# Editing a minibinder against a Halococcus DSBA oxidoreductase

We begin with a 73-residue minibinder that lays two strands, their neighbouring loops and a helix against a largely helical surface of its target, a DSBA oxidoreductase from Halococcus.

Target sequence: MTEYVDYSCPHCRDYALNTFPQIRREFVASGAVRYVHHDFPIPVNDWSRPAANAAREVQRLGGDQAMFAYTVALFRRQDDFSHGLFKDLAAELNANIDGEKVRQAAKTGAYCKLLNAEAKQASDRGVSATPTVYVNEEKLEAPSANSLIDAIEKAQ

Starting binder: QQVYIVVLDDGLDVLFNKPIPPELNRKFYESAKTDEGLEEVYELLKEYFSEEEAKAIYEQAKKALERYLKLQQ

Co-folded model of the target and the binder:
């Protein structure tokens, strides 16, 4: 299962907060389904790439689960994006994560090569909207929980 | 080990560093909305973790529940 994400996209926020948590609980947390996060800043706005850089720095500093938790925190505060917010959310998440490093990664575009490569891979695959979710080769755009569950169960 | 407890509008979700049966995550989400429900979750955690690990997760969940309840008010 691969999700293509822009952190400034309102539909990505809705998916992350209202759809994906059930899928994560039922299939991803057990290891029944492998989940892959894929950055695809369209961008929706000027914060799309800074937010993606912040999240990748959280991943480097705290691992994949830190990044997943940070993603939820970002989407809950989507209307309030700032470099200061990226720092504060990271520090609140885990005292061992240096929020200033997260802020600097967002400011400098520390992961620009990774983001460019992922955007190209997404475009080459025919991804043109966010959120886009693949269950194996089945493409789902802004899916409901029920449509995802159906696709996952058919793929098992 | 490090867990992350995610505060959603309709409950708490937990990210474990190891594969976890859906039943535990489901119970956490459904029941850890009150102090009483969290105690039920703590008893279930002891079935999957050592007493030390279950207690550490429980203490993090108590802090997350306080934040969740404040957001509901």
């Amino acid at each position: 299962m691969t999700e293509y994400v822009d952190y400034s996209c309102p539909h990505c926020r809705d998916y992350a907060l209202n759809t994906f948590p059930q899928i994560r609980r039922e299939f991803v947390a057990s290891g029944a389904v492998r989940y892959v996060h894929h950055d695809f800043p369209i961008p929706v706005n000027d914060w799309s790439r800074p937010a993606a850089n912040a999240a990748r720095e959280v991943q480097r500093l705290g691992g994949d689960q830190a990044m997943f938790a940070y993603t939820v925190a970002l989407f809950r505060r989507q209307d309030d994006f700032s470099h200061g917010l990226f720092k504060d959310l990271a520090a609140e998440l885990n005292a061992n994560i240096d929020g200033e490093k997260v802020r600097q990664a967002a400011k400098t575009g520390a992961y620009c090569k990774l983001l460019n490569a992922e955007a190209k891979q997404a475009s080459d695959r025919g991804v043109s909207a966010t959120p886009t979710v693949y269950v194996n080769e089945e493409k789902l755009e802004a899916p409901s929980a029920n449509s995802l569950i159906d696709a996952i169960e058919k793929a098992q | 080990q490090q867990v992350y407890i995610v505060v959603l509008d309709d409950g708490l979700d937990v990210l474990f560093n190891k594969p976890i049966p859906p039943e535990l995550n489901r119970k956490f989400y459904e029941s850890a909305k009150t102090d009483e429900g969290l105690e039920e979750v703590y008893e279930l955690l002891k079935e999957y973790f050592s007493e030390e690990e279950a207690k550490a997760i429980y203490e993090q969940a108590k802090k997350a529940l306080e934040r969740y309840l404040k957001l509901q008010q």

Let's look at how it sits. On the binder's first strand, Tyr4 and Val6 cover a mostly nonpolar patch that includes the target's Ala66, Ala69, Val72 and Leu93. The second strand brings Leu15 to the edge of that patch and sets Asp13 against the target's Arg24 and Arg25. A loop then runs past the target's Ala29 and Ser30, and the binder's first helix lies over the target's Arg25 and Glu26.

All the structures and binding effects here are computed predictions, and none has been measured. Each candidate carries one edit to the binder and is compared with the baseline, the best design up to that point.

## Around the second strand and the helix

Our first candidate is F16D, and it underperforms the baseline in silico by a wide margin. The binder's Phe16 makes a backbone hydrogen bond to the target's Gln65, whereas with aspartate the complex cannot be placed reliably. Aspartate has the same backbone atoms to offer, so that bond alone doesn't explain the result. Perhaps the aromatic ring supports the binder's own structure in a way a small, charged group cannot.

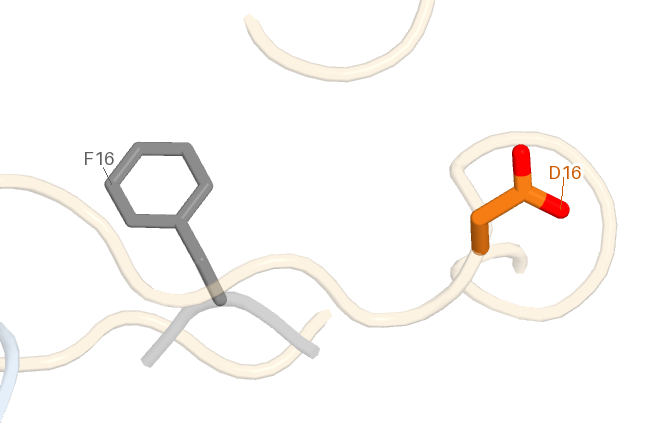
F16D overlaid on the baseline pose, with the old side chain gray and the new one orange; target residues, blue in these close-ups, are too distant to appear here. These views use one predicted model apiece and draw its polar contacts as dashes; the text follows the consensus of the predictions, so the two can differ.

Next comes R26G, which performs about the same as the baseline in silico. The binder's Arg26 forms a salt bridge with the target's Glu26, and glycine makes no lasting contact at all. We can infer that this bridge adds little, as often happens when water competes for a pair of charges. We keep arginine.

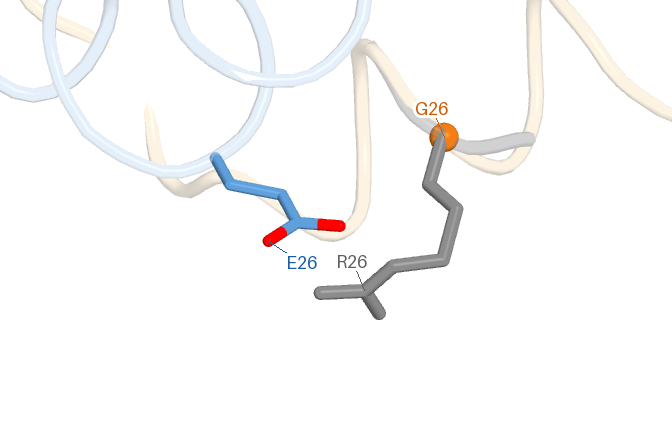
R26G beside the target's Glu26.

With D13N, the candidate underperforms severely in silico. The binder's Asp13 forms salt bridges with the target's Arg24 and Arg25 and also rests against the latter. Asparagine is nearly the same shape but neutral, and no dependable binding mode emerges. A negative charge, properly placed between these arginines, seems to be part of what holds the complex together.

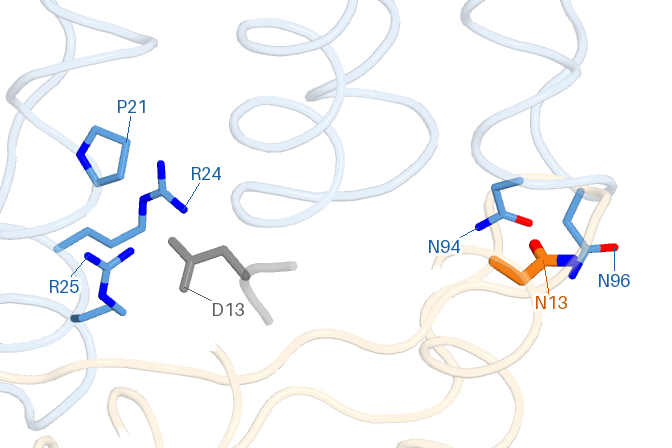
D13N overlaid on the baseline pose, near the target's Pro21, Arg24 and Arg25.

## The connecting loop and its neighbours

The K18W candidate underperforms in silico. The binder's Lys18 only grazes the target's Ala29, and the much larger tryptophan does no more than that. The contacts therefore leave the drop unexplained. One possibility is that a charged, water-loving side chain suits this loop position better than a hydrophobic one with little to bury itself against.

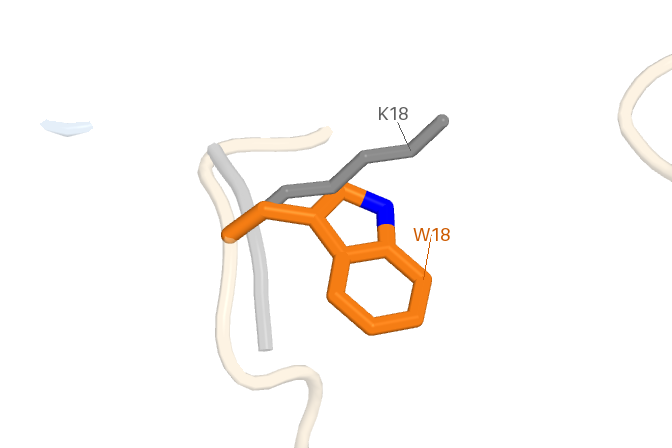
K18W, with no target residue near enough to be drawn.

Two residues along, I20F comes out roughly level with the baseline in silico. The binder's Ile20 makes backbone-to-backbone hydrogen bonds with the target's Ala29 and Ser30. Phenylalanine retains the bond to Ala29 but drops the one to Ser30, and the bond from the binder's Phe16 to the target's Gln65 goes too. Since this position meets the target through its main chain, it plausibly has some freedom in its side chain. Isoleucine stays.

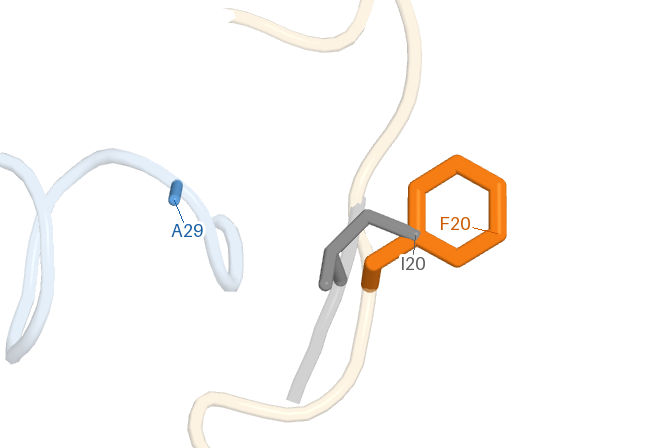
I20F next to the target's Ala29.

Now take P19M, which underperforms heavily in silico. The binder's Pro19 sits against the target's Ser30, and with methionine the position of the binder becomes uncertain. Proline's ring restricts the backbone, so a reasonable inference is that it shapes the loop for the main-chain hydrogen bonds next door. Methionine is long and flexible and imposes no such restraint.

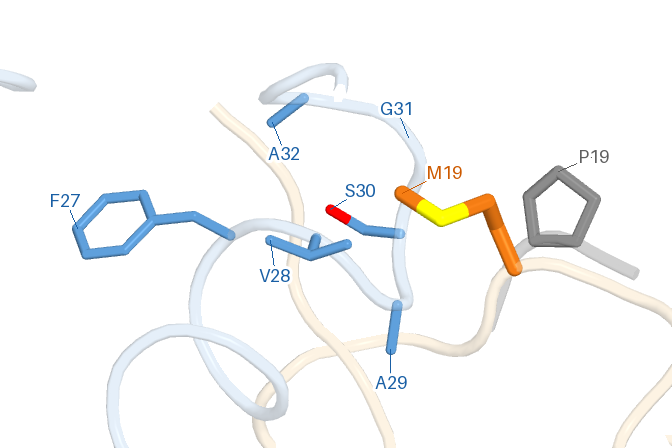
P19M overlaid on the baseline pose, by the target's Phe27 to Ala32 segment.

Back on the helix, R26E neither outperforms nor underperforms appreciably in silico. Reversing the charge exchanges the binder's salt bridge to the target's Glu26 for one to the target's Arg25. Elsewhere, the binder's Val7 loses its backbone hydrogen bond to the target's Arg76. Positive, negative and absent side chains now all fare alike, which suggests that binder position 26 has little say in predicted binding. The baseline is unchanged.

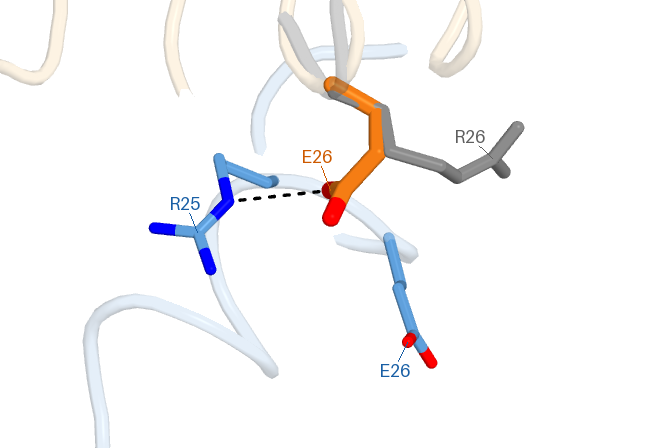
R26E with the target's Arg25 and Glu26.

Returning to the loop, we find that K18L underperforms by a large margin in silico. Where the binder's lysine brushes the target's Ala29, the leucine version yields no trustworthy arrangement of the complex. Such a light contact can hardly account for this. Like tryptophan, leucine replaces a charge with a hydrophobic group, which may disturb the loop, though we can't tell why it costs more.

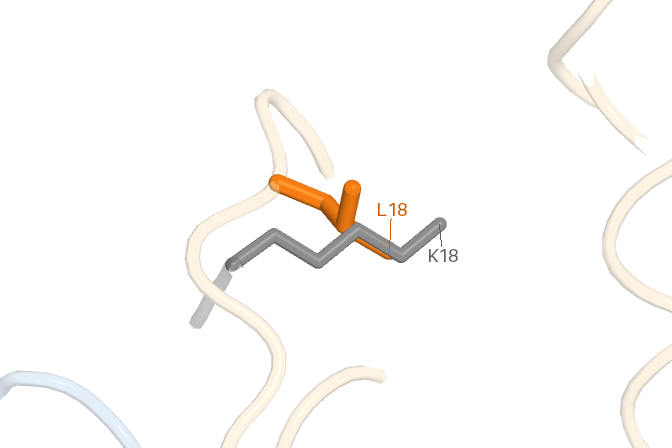
K18L, with no target residue within drawing distance.

## The surface around the target's Arg24 and Arg25

The candidate carrying L15K underperforms drastically in silico. The binder's Leu15 nestles among the target's Arg24, Gln65, Phe68 and Ala69, while the lysine version finds no convincing fit. The chemistry offers a likely reason: lysine would bring a positive charge into a partly nonpolar site, right beside an arginine that is already positive.

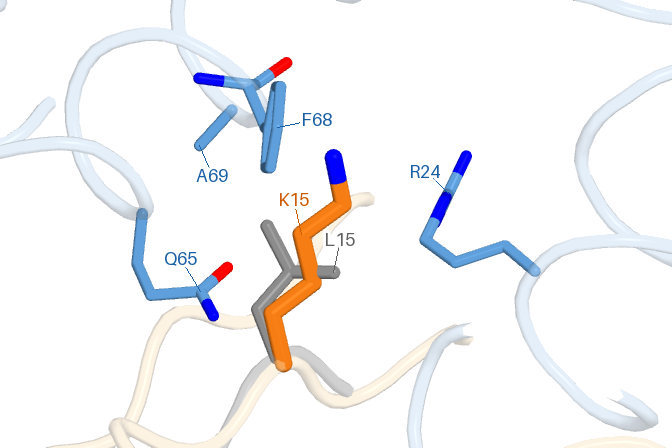
L15K overlaid on the baseline pose, among the target's Arg24, Gln65, Phe68 and Ala69.

At the same position, L15V outperforms the baseline in silico. Valine keeps leucine's contacts with the target's Gln65 and Phe68 and gives up those with Arg24 and Ala69. The binder's Phe16 also loses its backbone hydrogen bond to the target's Gln65. So the candidate improves while touching less, and the contacts don't tell us why. Valine is still nonpolar, and its compact, beta-branched shape favors strands, so it may steady the second strand or ease crowding. We carry Val15 forward in the new baseline.

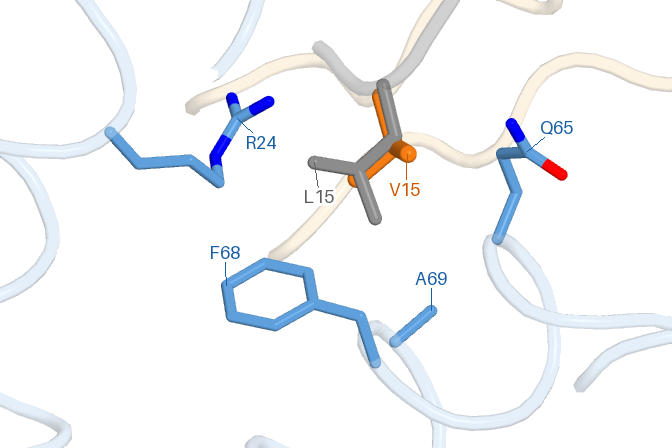
L15V with the target's Arg24, Gln65, Phe68 and Ala69.

On that background, N25D underperforms sharply in silico. The binder's Asn25 lies against the target's Arg25, and you might expect aspartate to turn that into a salt bridge. Instead, the complex has no well-defined pose. The original contact doesn't explain this. The neutral amide may donate a hydrogen bond that aspartate cannot, or a charge here may be costly to strip of water.

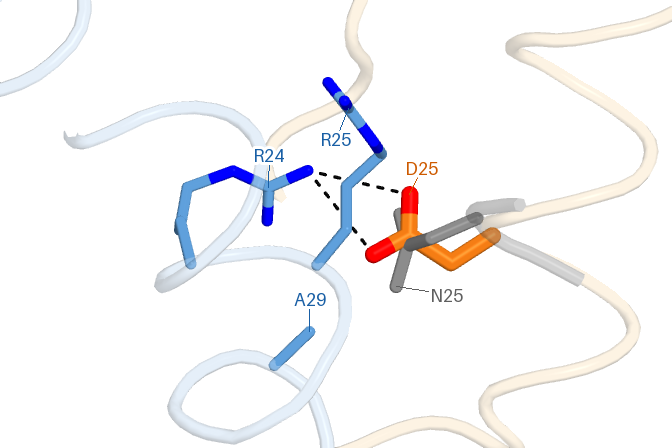
N25D near the target's Arg24, Arg25 and Ala29.

Then we have D13E, and it greatly underperforms the baseline in silico. Glutamate preserves aspartate's salt bridges to the target's Arg24 and Arg25, along with the packing against Arg25. Elsewhere, the binder's Pro22 picks up contact with the target's Ser30, while its Tyr4 loses a hydrogen bond to the target's Asn94. The extra methylene may shift how the binder sits. Taken with the asparagine result, this suggests that the site needs both the charge and the short reach of aspartate.

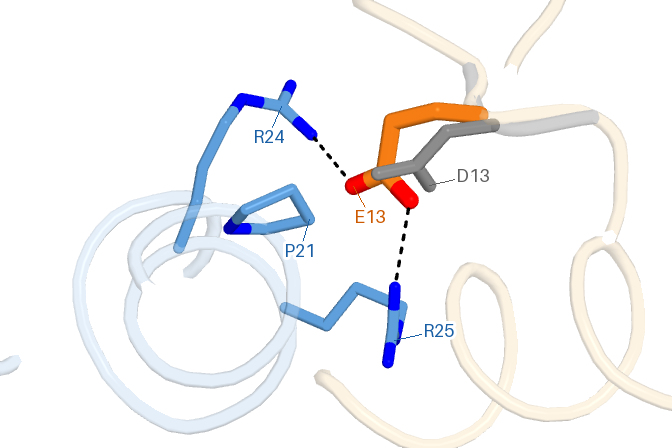
D13E with the target's Pro21, Arg24 and Arg25.

## The first strand and the loops

In silico, L8Q underperforms by a long way. The binder's Leu8 rests on the target's Pro21, whereas glutamine only skims the target's Leu17, Pro21 and Val72. Contact between the binder's Pro22 and the target's Ser30 appears again, without rescuing the candidate. The neighbours of position 8 that we just named are all nonpolar, so they probably offer a polar amide little in exchange for the water it sheds.

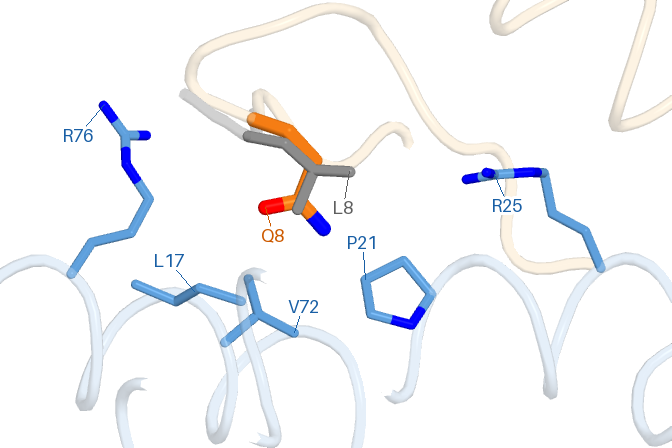
L8Q among the target's Leu17, Pro21, Val72 and Arg76.

The L8F candidate also underperforms in silico, though less severely. Phenylalanine extends leucine's contact with the target's Pro21 to take in Leu17 and Val72 as well, but the hydrogen bond from the binder's Tyr4 to the target's Asn94 disappears. The larger ring may fit only by nudging the binder out of place. Together, the two edits point to a preference for a nonpolar side chain of moderate size.

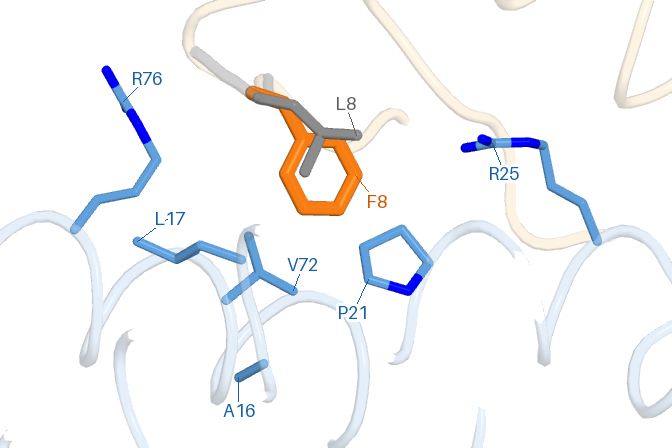
L8F among the target's Leu17, Pro21, Val72 and Arg76.

Over in the connecting loop, K18M underperforms in silico. Methionine, like lysine, makes only glancing contact with the target's Ala29, and the binder's Pro22 gains contact with the target's Ser30. Again the contacts give no explanation. Methionine is close to lysine in shape, so with tryptophan and leucine also falling short, the charge or polarity of lysine looks like the useful feature.

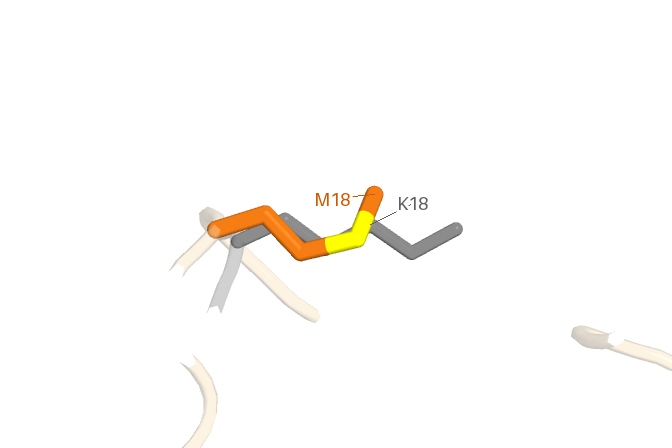
K18M, with no target residue close enough to show.

With V6L, the candidate outperforms the baseline in silico. The binder's Leu6 touches the same target residues as valine does, Ala69 and Val72, and its longer side chain may fill that nonpolar patch more snugly. Other contacts shift as well. The binder's Asp9 gains a salt bridge with the target's Arg13 and leans against its Leu17. The binder's Phe16 recovers its backbone hydrogen bond to the target's Gln65, while Val7 loses its own to the target's Arg76. We can't say which of these changes matters most, but Leu6 joins the baseline.

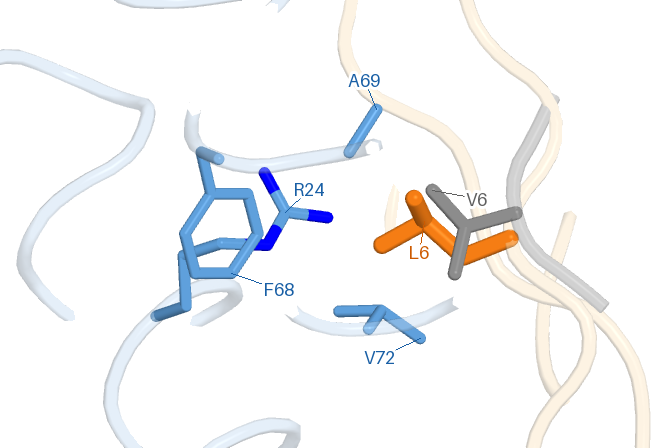
V6L with the target's Arg24, Phe68, Ala69 and Val72.

## What this target asks of a binder

The best design overall combines L15V and V6L. It outperforms the starting binder in silico by a wide margin, and its interface is predicted with confidence.

Final binder: QQVYILVLDDGLDVVFNKPIPPELNRKFYESAKTDEGLEEVYELLKEYFSEEEAKAIYEQAKKALERYLKLQQ

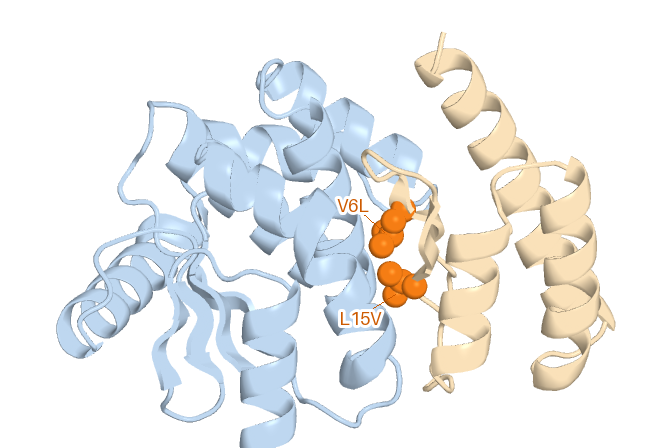
The final complex, with the target pale blue, the binder pale orange and the edited side chains, Leu6 and Val15, as orange spheres.

The predictions favor well-sized nonpolar side chains on and beside the binder's strands: leucine at position 6 against the target's Ala69 and Val72, leucine at 8 against its Pro21, and valine at 15 against its Gln65 and Phe68. The binder's Tyr4 extends this surface and hydrogen-bonds to the target's Asn94, although no candidate tests it directly.

At the target's Arg24 and Arg25, they favor a short, negatively charged aspartate at binder position 13, with neutral asparagine at 25. In the connecting loop they favor keeping Phe16, Lys18 and Pro19, possibly to support the backbone hydrogen bonds to the target's Gln65 and Ala29. Binder positions 20 and 26 tolerate the edits tried.

The things to avoid, by these predictions, are a new charge at binder positions 15, 16 or 25, a neutral or longer side chain at 13, a polar or bulky one at 8, a hydrophobic one at 18, and a flexible replacement for Pro19. On this surface, the fit of each side chain appears to count for more than how many target residues it touches.